A phenylalanine juts from a helix of the target, an archaeal endonuclease, amid leucines and tyrosines that form a largely hydrophobic surface. What does a nanobody need in order to sit well there?

Target sequence: MREKRLYKPIIELFNKLGYHKVQKEVPIFENIITGKRVDLVFINGVKKSAVEVKVKDWEKALFQAYLNAYFFDKSYVALPKDIVDKLNLEIFKSYHVGVISVHKRHPEIVLEARGIAW

Starting nanobody: QVQLQESGGGLVQAGGSLRLSCAASERTSRLIFAGWFRQAPGREREFLAQIAGNGRLTYYAESVKDRTTISRDNAKNTVYLEMNNLNADDTGIYFCAALQPKPPSRFDWTYYWGQGTQVTVSS

Backbone model:
């Protein structure tokens, strides 16, 4: 449950970005072994952004966030700074997934998400 | 809509390897998300591995990641699962799955499953 303690700082970040409505633990795709629920969905009018929050497993988070990118305008992974500092962000960029670094409850977007062109 | 057919199952000795194939009726480059699952008798279907992003993004169940490889060959419209160092707990029916849009909506996705192939590990 460590991951849920990161929700509040991320919600505050997206509120400053104009996303004043949030949904938590949003189900998509029943019976998907991974990515059953999107941790946070932020809503600004018709625009929706999804955030997967993980404290360790960045590979699972990236796969889940890439799947989310097919259903939301923007898709992010939020991870602790000590993990983000060791990542090759080009991998995330190539999948159009943004990255949020969280340090001592202070979140920062270190890679902006780009939507998948349809 | 997509049709999936597994092959490569059968009897395998403990300590051996399996290589399963999943032939797709559509080009595998259009299978954005594909995976392998298995089901032992009396148990729930278990996730093993997923592949996406033209084969560049893979994810494995922790219990099998050290001995399992998922891959695809777009020229053959085929997705593969390799698993080494088999033991009796690996016995079950192995299923290929693809996650695709369910027409008419591109946002309404579902799994399409193969029929499964039996793998039996003997000591």
């Amino acid at each position: 449950m460590r991951e849920k303690r990161l929700y509040k700082p991320i919600i505050e970040l997206f509120n400053k970005l104009g996303y004043h409505k949030v949904q938590k633990e949003v189900p998509i795709f029943e019976n998907i072994i991974t990515g059953k629920r999107v941790d946070l969905v932020f809503i600004n009018g018709v625009k929706k952004s999804a955030v997967e929050v993980k404290v360790k497993d960045w590979e699972k988070a990236l796969f889940q966030a890439y799947l989310n990118a097919y259903f939301f305008d923007k898709s992010y992974v939020a991870l602790p700074k000590d993990i983000v500092d060791k990542l090759n962000l080009e991998i995330f960029k190539s999948y159009h997934v943004g990255v949020i670094s969280v340090h001592k409850r202070h979140p920062e977007i270190v890679l902006e998400a780009r939507g998948i062109a349809w | 809509q997509v049709q999936l057919q597994e092959s490569g199952g059968g009897l395998v000795q403990a300590g051996g390897s399996l290589r399963l194939s999943c032939a797709a009726s559509e080009r595998t480059s259009r299978l954005i998300f594909a995976g392998w699952f298995r089901q032992a008798p009396g148990r729930e279907r278990e996730f093993l591995a997923q592949i996406a992003g033209n084969g560049r993004l893979t994810y494995y169940a922790e219990s099998v990641k050290d001995r399992t490889t998922i891959s695809r060959d777009n020229a053959k419209n085929t997705v593969y699962l390799e698993m080494n160092n088999l033991n009796a707990d690996d016995t079950g029916i192995y299923f290929c799955a693809a996650l695709q849009p369910k027409p008419p909506s591109r946002f309404d996705w579902t799994y399409y499953w193969g029929q499964g192939t039996q793998v039996t590990v003997s000591s």

Every structure here, and every verdict on binding, is computed rather than measured. Residues are numbered sequentially along each chain, not by an antibody scheme. Each variant is built on the template, meaning the best design so far.

## Variant 1

If we drop Phe33→Val with Pro104→Leu from the panel, do we miss a better binder?

Result: No, predicted binding is about the same, and the template stays. In CDR1, Phe33 touches the target's Phe63, Tyr66, Leu67 and Tyr70, while the smaller valine reaches only Phe63 and Leu67. The binder shifts and finds contacts elsewhere, which may compensate. Position 104 in CDR3 makes no lasting contact either way.

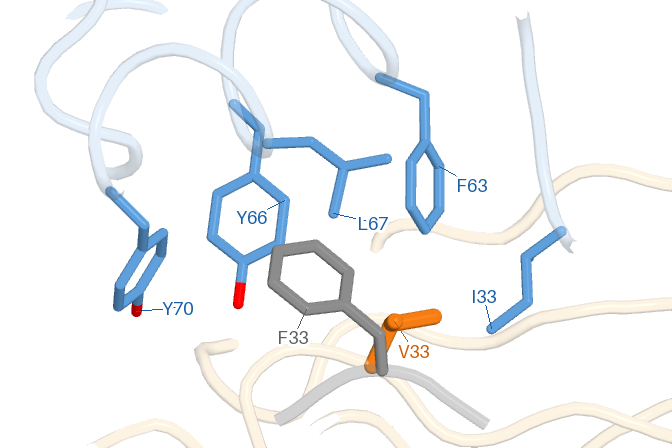
Phe33→Val near target Phe63, Tyr66, Leu67 and Tyr70, with the old side chain gray, the new orange and target residues blue. Throughout, dashed lines are the polar contacts of just the one model drawn; only those that persist from model to model count as bonds in the text.

## Variant 2

Would Ile32→Val with Asn54→Asp tighten or loosen the grip?

Result: Tighten it, by prediction, and this becomes the template. In CDR1, Val32 keeps isoleucine's contact with target Tyr70 and adds a backbone hydrogen bond to Tyr66. In CDR2, Asn54 has no steady partner, but aspartate, a good hydrogen-bond acceptor, bonds to target Tyr95 and rests against it. Either substitution could account for the gain.

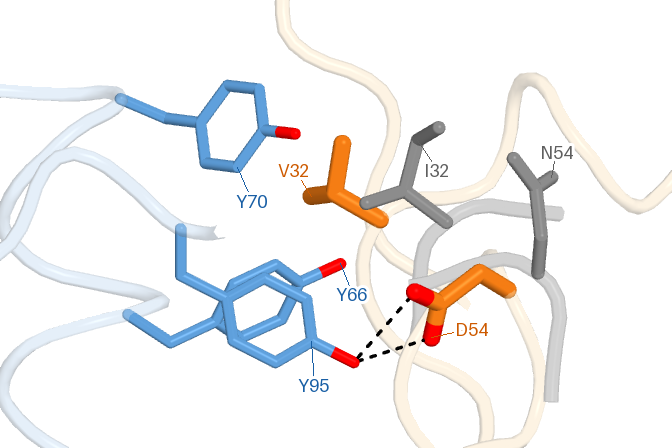
Ile32→Val and Asn54→Asp with target Tyr66, Tyr70 and Tyr95.

## Variant 3

Would Gly53→Ala with Pro101→Val help or hurt the interaction?

Result: Help, as modelled, so both are carried forward. Position 53 in CDR2 keeps its backbone hydrogen bond to target Tyr66. In CDR3, position 101 trades the target's Tyr70 for Phe71 while staying against Trp118. Alanine may steady its loop and valine may fit the aromatic patch better, but their effects cannot be separated.

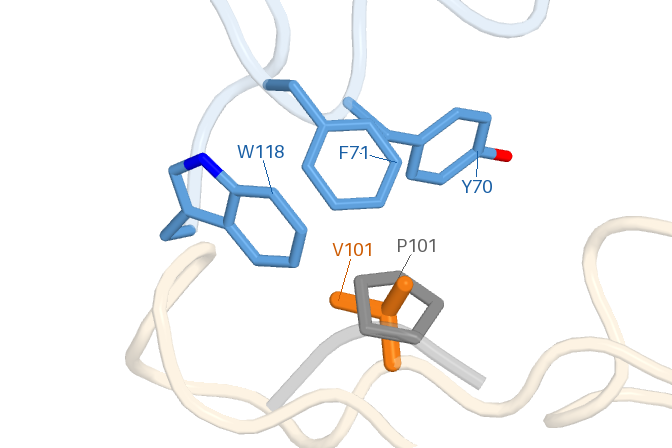
Pro101→Val beside target Tyr70, Phe71 and Trp118.

## Variant 4

Would one expect Ala52→Ile with Tyr59→Thr to bind less well than the template?

Result: Yes, far weaker binding is expected. In CDR2, Tyr59 hydrogen-bonds to target Asp57 and lies against Lys60 and Phe63; threonine keeps only Phe63. Ile52 adds target Tyr95 to alanine's contacts with Phe63 and Tyr66, but the binder's backbone bonds from positions 32 and 53 to Tyr66 disappear, perhaps through crowding.

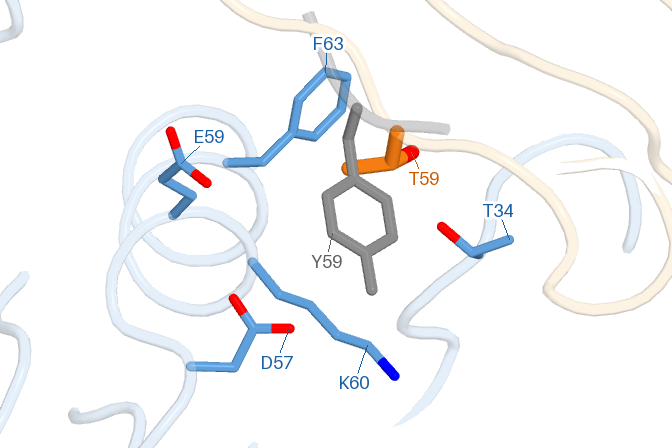
Tyr59→Thr near target Asp57, Lys60 and Phe63.

## Variant 5

Is the Leu57→Thr, Val101→Gln variant predicted to bind more strongly?

Result: No, it is predicted to bind far more weakly. In the template, CDR2's Leu57 nestles among target Leu62, Phe63, Tyr66 and Tyr95, and Val101 meets target Phe71 and Trp118. Polar replacements plausibly suit these surfaces poorly, though the variant cannot be placed reliably enough to check.

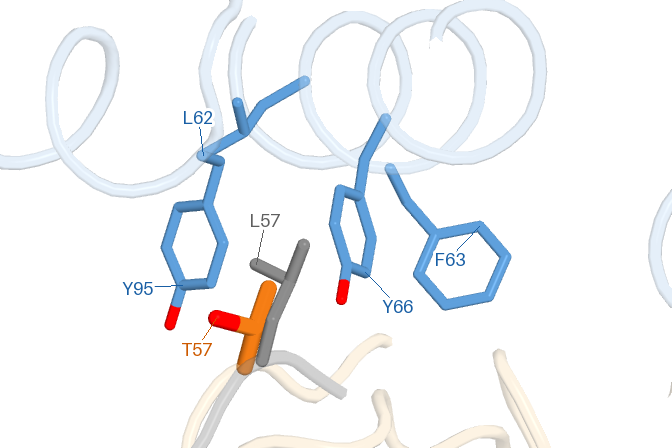
The site of Leu57→Thr, with target Leu62, Phe63, Tyr66 and Tyr95.

## Variant 6

Could Phe33→Ser with Arg106→His give a tighter hold?

Result: No, the predicted hold stays similar, and neither is kept. Ser33 loses target Ile33 and only grazes Phe63 and Leu67. In CDR3, Arg106 forms a salt bridge with target Asp73 and touches Tyr70, Phe71 and Trp118; histidine keeps just Phe71, adding a hydrogen bond to its backbone. The contacts don't explain why these losses cost so little.

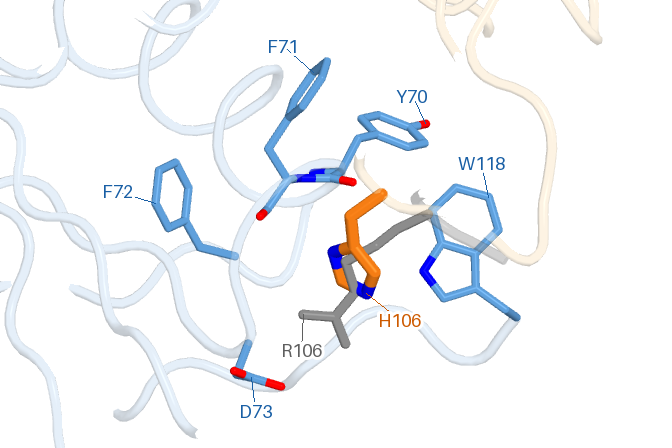
Arg106→His near target Tyr70, Phe71, Asp73 and Trp118.

## Variant 7

Suppose we leave out Tyr59→Asp with Asp108→Arg. Do we miss a better binder?

Result: Yes, it is predicted to bind better and becomes the template. Asp59 gives up tyrosine's hydrogen bond to target Asp57, keeps Phe63 and forms a salt bridge with Lys60. The backbone of binder Tyr60 also bonds to that lysine. Charge pairing is a plausible explanation, although position 108 in CDR3, without steady contact before or after, may contribute indirectly.

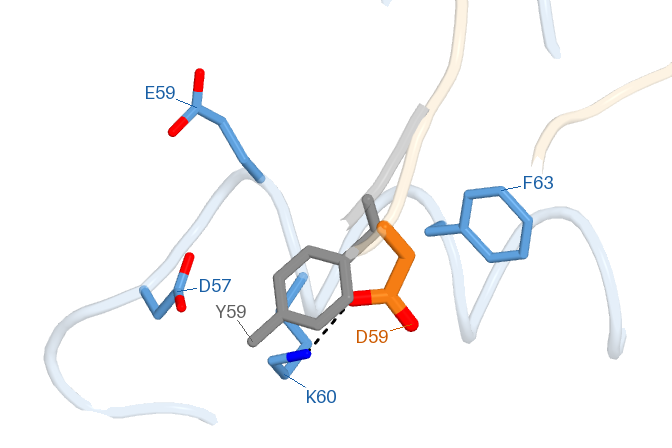
Tyr59→Asp beside target Asp57, Lys60 and Phe63.

## Variant 8

Would Leu99→Asn with Pro103→Tyr tighten or loosen the grip?

Result: Loosen it, according to the prediction. Leu99 in CDR3 leans on the target's Phe29 and Phe71, whereas polar asparagine holds neither. Position 103 meets target Trp118 as either proline or tyrosine, so the lost leucine packing seems the likelier cause.

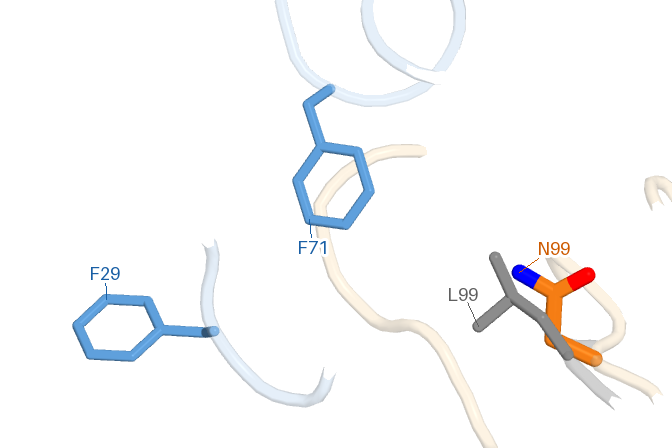
Leu99→Asn with target Phe29 and Phe71.

## Variant 9

Would Val32→Leu with Arg106→Asp help or hurt?

Result: Hurt, as computed. Leu32 reaches beyond target Tyr70 to Tyr66 and Leu67, but the binder shifts, and its Phe33 and Leu57 lose Tyr66. Asp106 forfeits arginine's contacts with target Phe71 and Asp73. Repulsion between the aspartates could contribute, as could the extra bulk at position 32.

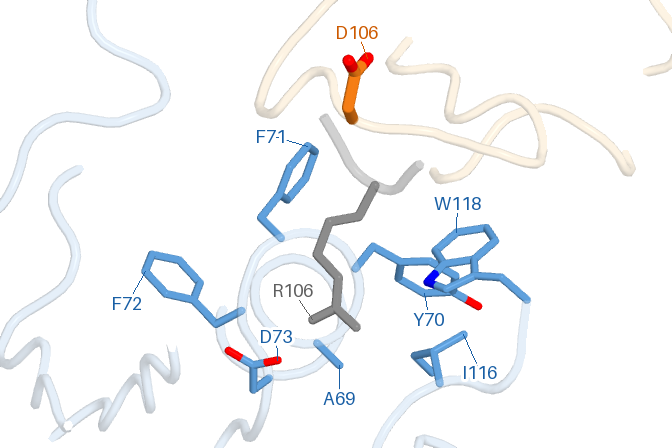
Arg106→Asp near target Phe71, Asp73 and Trp118.

## Variant 10

Should we anticipate weaker binding from Arg106→Thr with Trp109→Tyr?

Result: Yes, weaker binding is predicted. Thr106 touches target Tyr70 and Phe71 but cannot replace the salt bridge to Asp73. Also in CDR3, Trp109 spans the target's Phe29, Ile32 and Phe71, while tyrosine's smaller ring covers only Phe71. Both losses may matter.

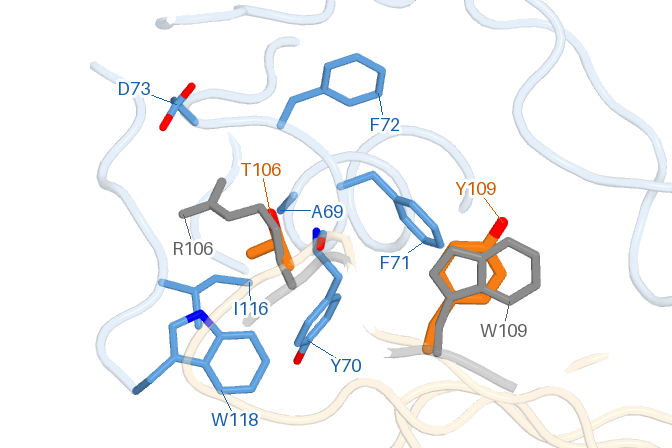
Arg106→Thr and Trp109→Tyr with target Tyr70, Phe71 and Asp73.

## Variant 11

Is Leu57→Lys with Thr58→Ile predicted to strengthen binding?

Result: No, predicted binding is much weaker. No dependable arrangement emerges, so we must reason from the template. There Thr58 only brushes target Phe63, while Leu57 sits in a hydrophobic pocket where burying lysine's charge would probably be costly.

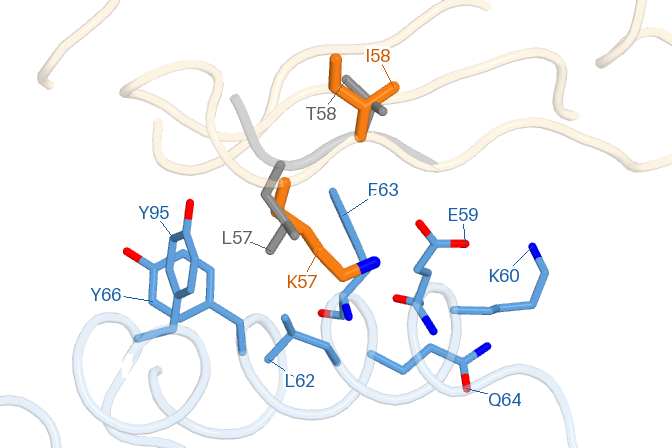
Leu57→Lys and Thr58→Ile laid onto the template's pose, near target Leu62, Phe63, Tyr66 and Tyr95.

## Variant 12

Could Arg106→Lys with Tyr111→Ile give the binder a firmer hold?

Result: No, the modelled hold is looser. Lysine keeps the positive charge yet leaves target Asp73 and Phe71 for Tyr70, Trp118 and the backbone of Phe72. Equal charge, then, need not mean equal contacts. In CDR3, position 111 keeps the target's Ile32 but trades its Ile33 for Phe29, which may also cost something.

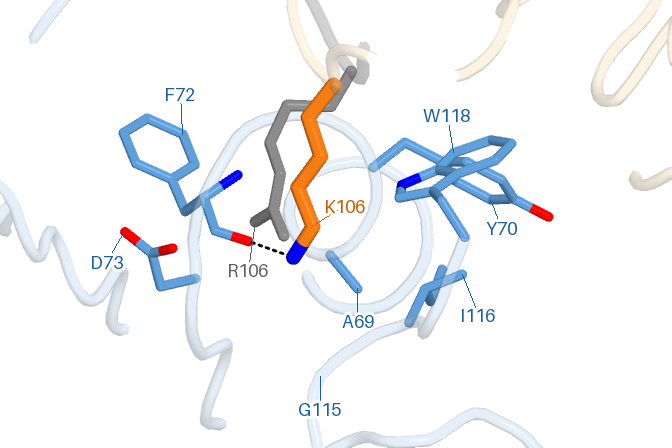
Arg106→Lys near target Tyr70, Phe72, Asp73 and Trp118.

## Variant 13

Would dropping Leu57→Phe with Pro103→His mean missing a better binder?

Result: No, predicted binding declines sharply. The variant has no trustworthy placement, so its contacts are unknown. Phenylalanine is hydrophobic, but its rigid ring may not fit leucine's pocket. Histidine could also disturb the contact proline makes with target Trp118.

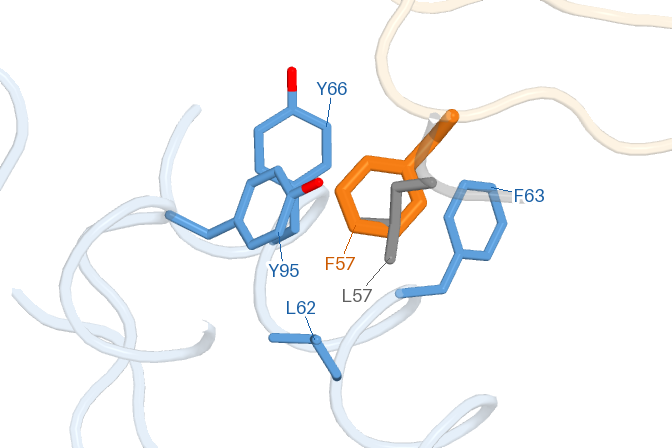
The site of Leu57→Phe, among target Leu62, Phe63, Tyr66 and Tyr95.

## Variant 14

Would Asp59→Glu with Tyr111→Val tighten or loosen the grip?

Result: Loosen it greatly, by prediction. The longer glutamate still touches target Phe63 but pairs with Lys36 instead of Lys60, and binder Tyr60 loses its backbone bond to Lys60. Val111 retains the target's Ile32 and loses its Ile33. Either disruption may contribute.

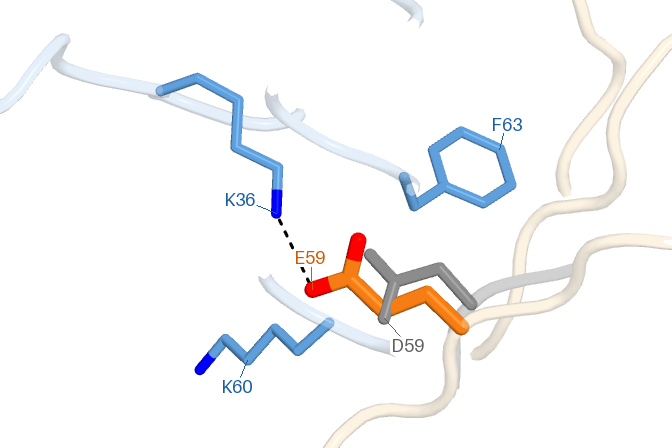
Asp59→Glu with target Lys36, Lys60 and Phe63.

## Variant 15

Would Leu57→Phe with Arg106→Asn help or hurt the interaction?

Result: Hurt badly, as modelled. Again the binder cannot be positioned with confidence. Neutral asparagine cannot form arginine's salt bridge to target Asp73, but Phe57 now accompanies a steep decline with different partners, which points toward a poor fit in leucine's pocket.

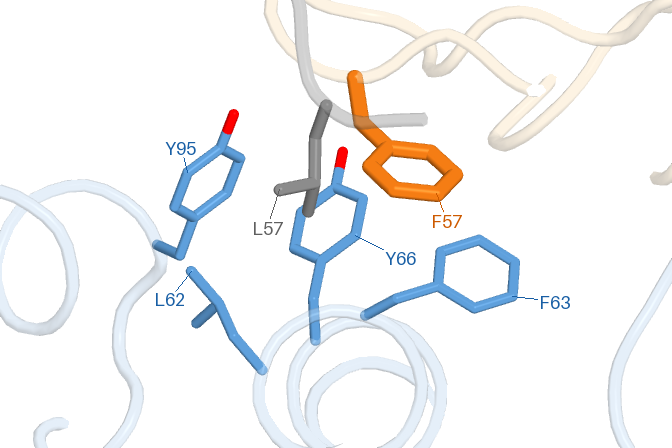
Target Leu62, Phe63, Tyr66 and Tyr95 around the site of Leu57→Phe.

## Variant 16

Would one expect Asp59→Ile with Pro103→Met to bind less well than the template?

Result: No, comparable binding is expected, and the template stays. The binder shifts, and Ile59 lies against target Glu59, Lys60 and Phe63 without a salt bridge. Met103, like proline, touches target Trp118. New packing may make up for the lost charge pair.

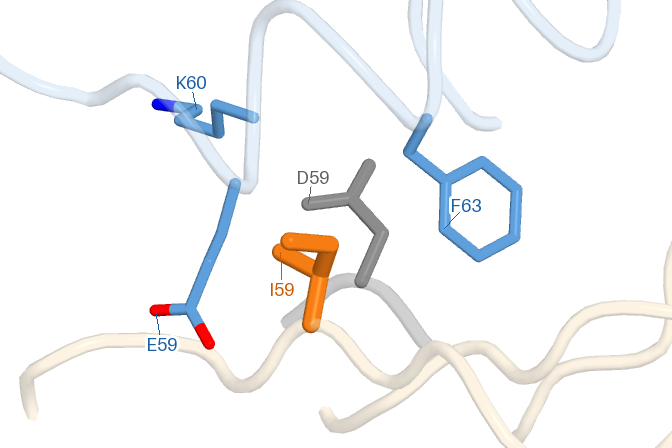
Asp59→Ile beside target Glu59, Lys60 and Phe63.

## What the target wants

The best design is variant 7, predicted to bind far better than the start and with a confidently modelled interface. It carries Ile32→Val, Gly53→Ala, Asn54→Asp, Tyr59→Asp, Pro101→Val and Asp108→Arg.

Final sequence: QVQLQESGGGLVQAGGSLRLSCAASERTSRLVFAGWFRQAPGREREFLAQIAADGRLTDYAESVKDRTTISRDNAKNTVYLEMNNLNADDTGIYFCAALQVKPPSRFRWTYYWGQGTQVTVSS

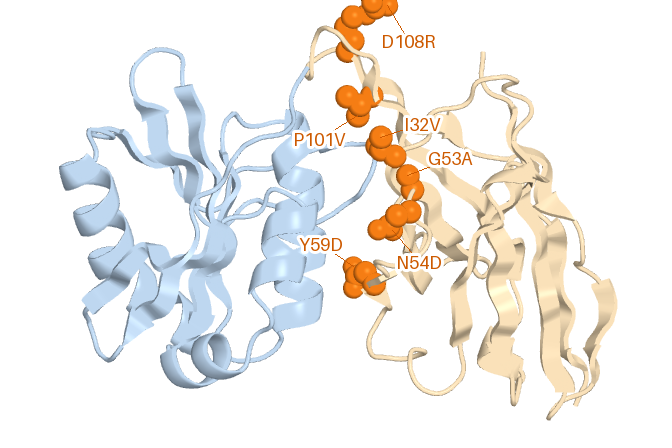
The final complex, with the target pale blue, the binder pale orange and side chains that differ from the start as orange spheres.

Because substitutions come in pairs, preferences at single positions are inferences. Most clearly, the predictions favor leucine at binder position 57, against target Leu62, Phe63, Tyr66 and Tyr95; every variant with a polar, charged or aromatic replacement fares far worse. Nearby they favor small alanines at 52 and 53, aspartate at 54 for target Tyr95, and aspartate at 59 for target Lys60. Isoleucine appears tolerable at 59, whereas threonine and glutamate accompany large declines.

In CDR3, the predictions favor hydrophobic Leu99, Val101, Trp109 and Tyr111 over the target's aromatic rings and isoleucines, with Arg106 reaching target Asp73. Of the replacements tried at 106, only histidine appears in a variant that holds level. In CDR1 they favor a compact valine at 32, while position 33 seems to tolerate smaller side chains. They argue against adding bulk at 52, placing a negative charge at 106, and making the hydrophobic residues at 57, 99, 109 and 111 smaller or more polar.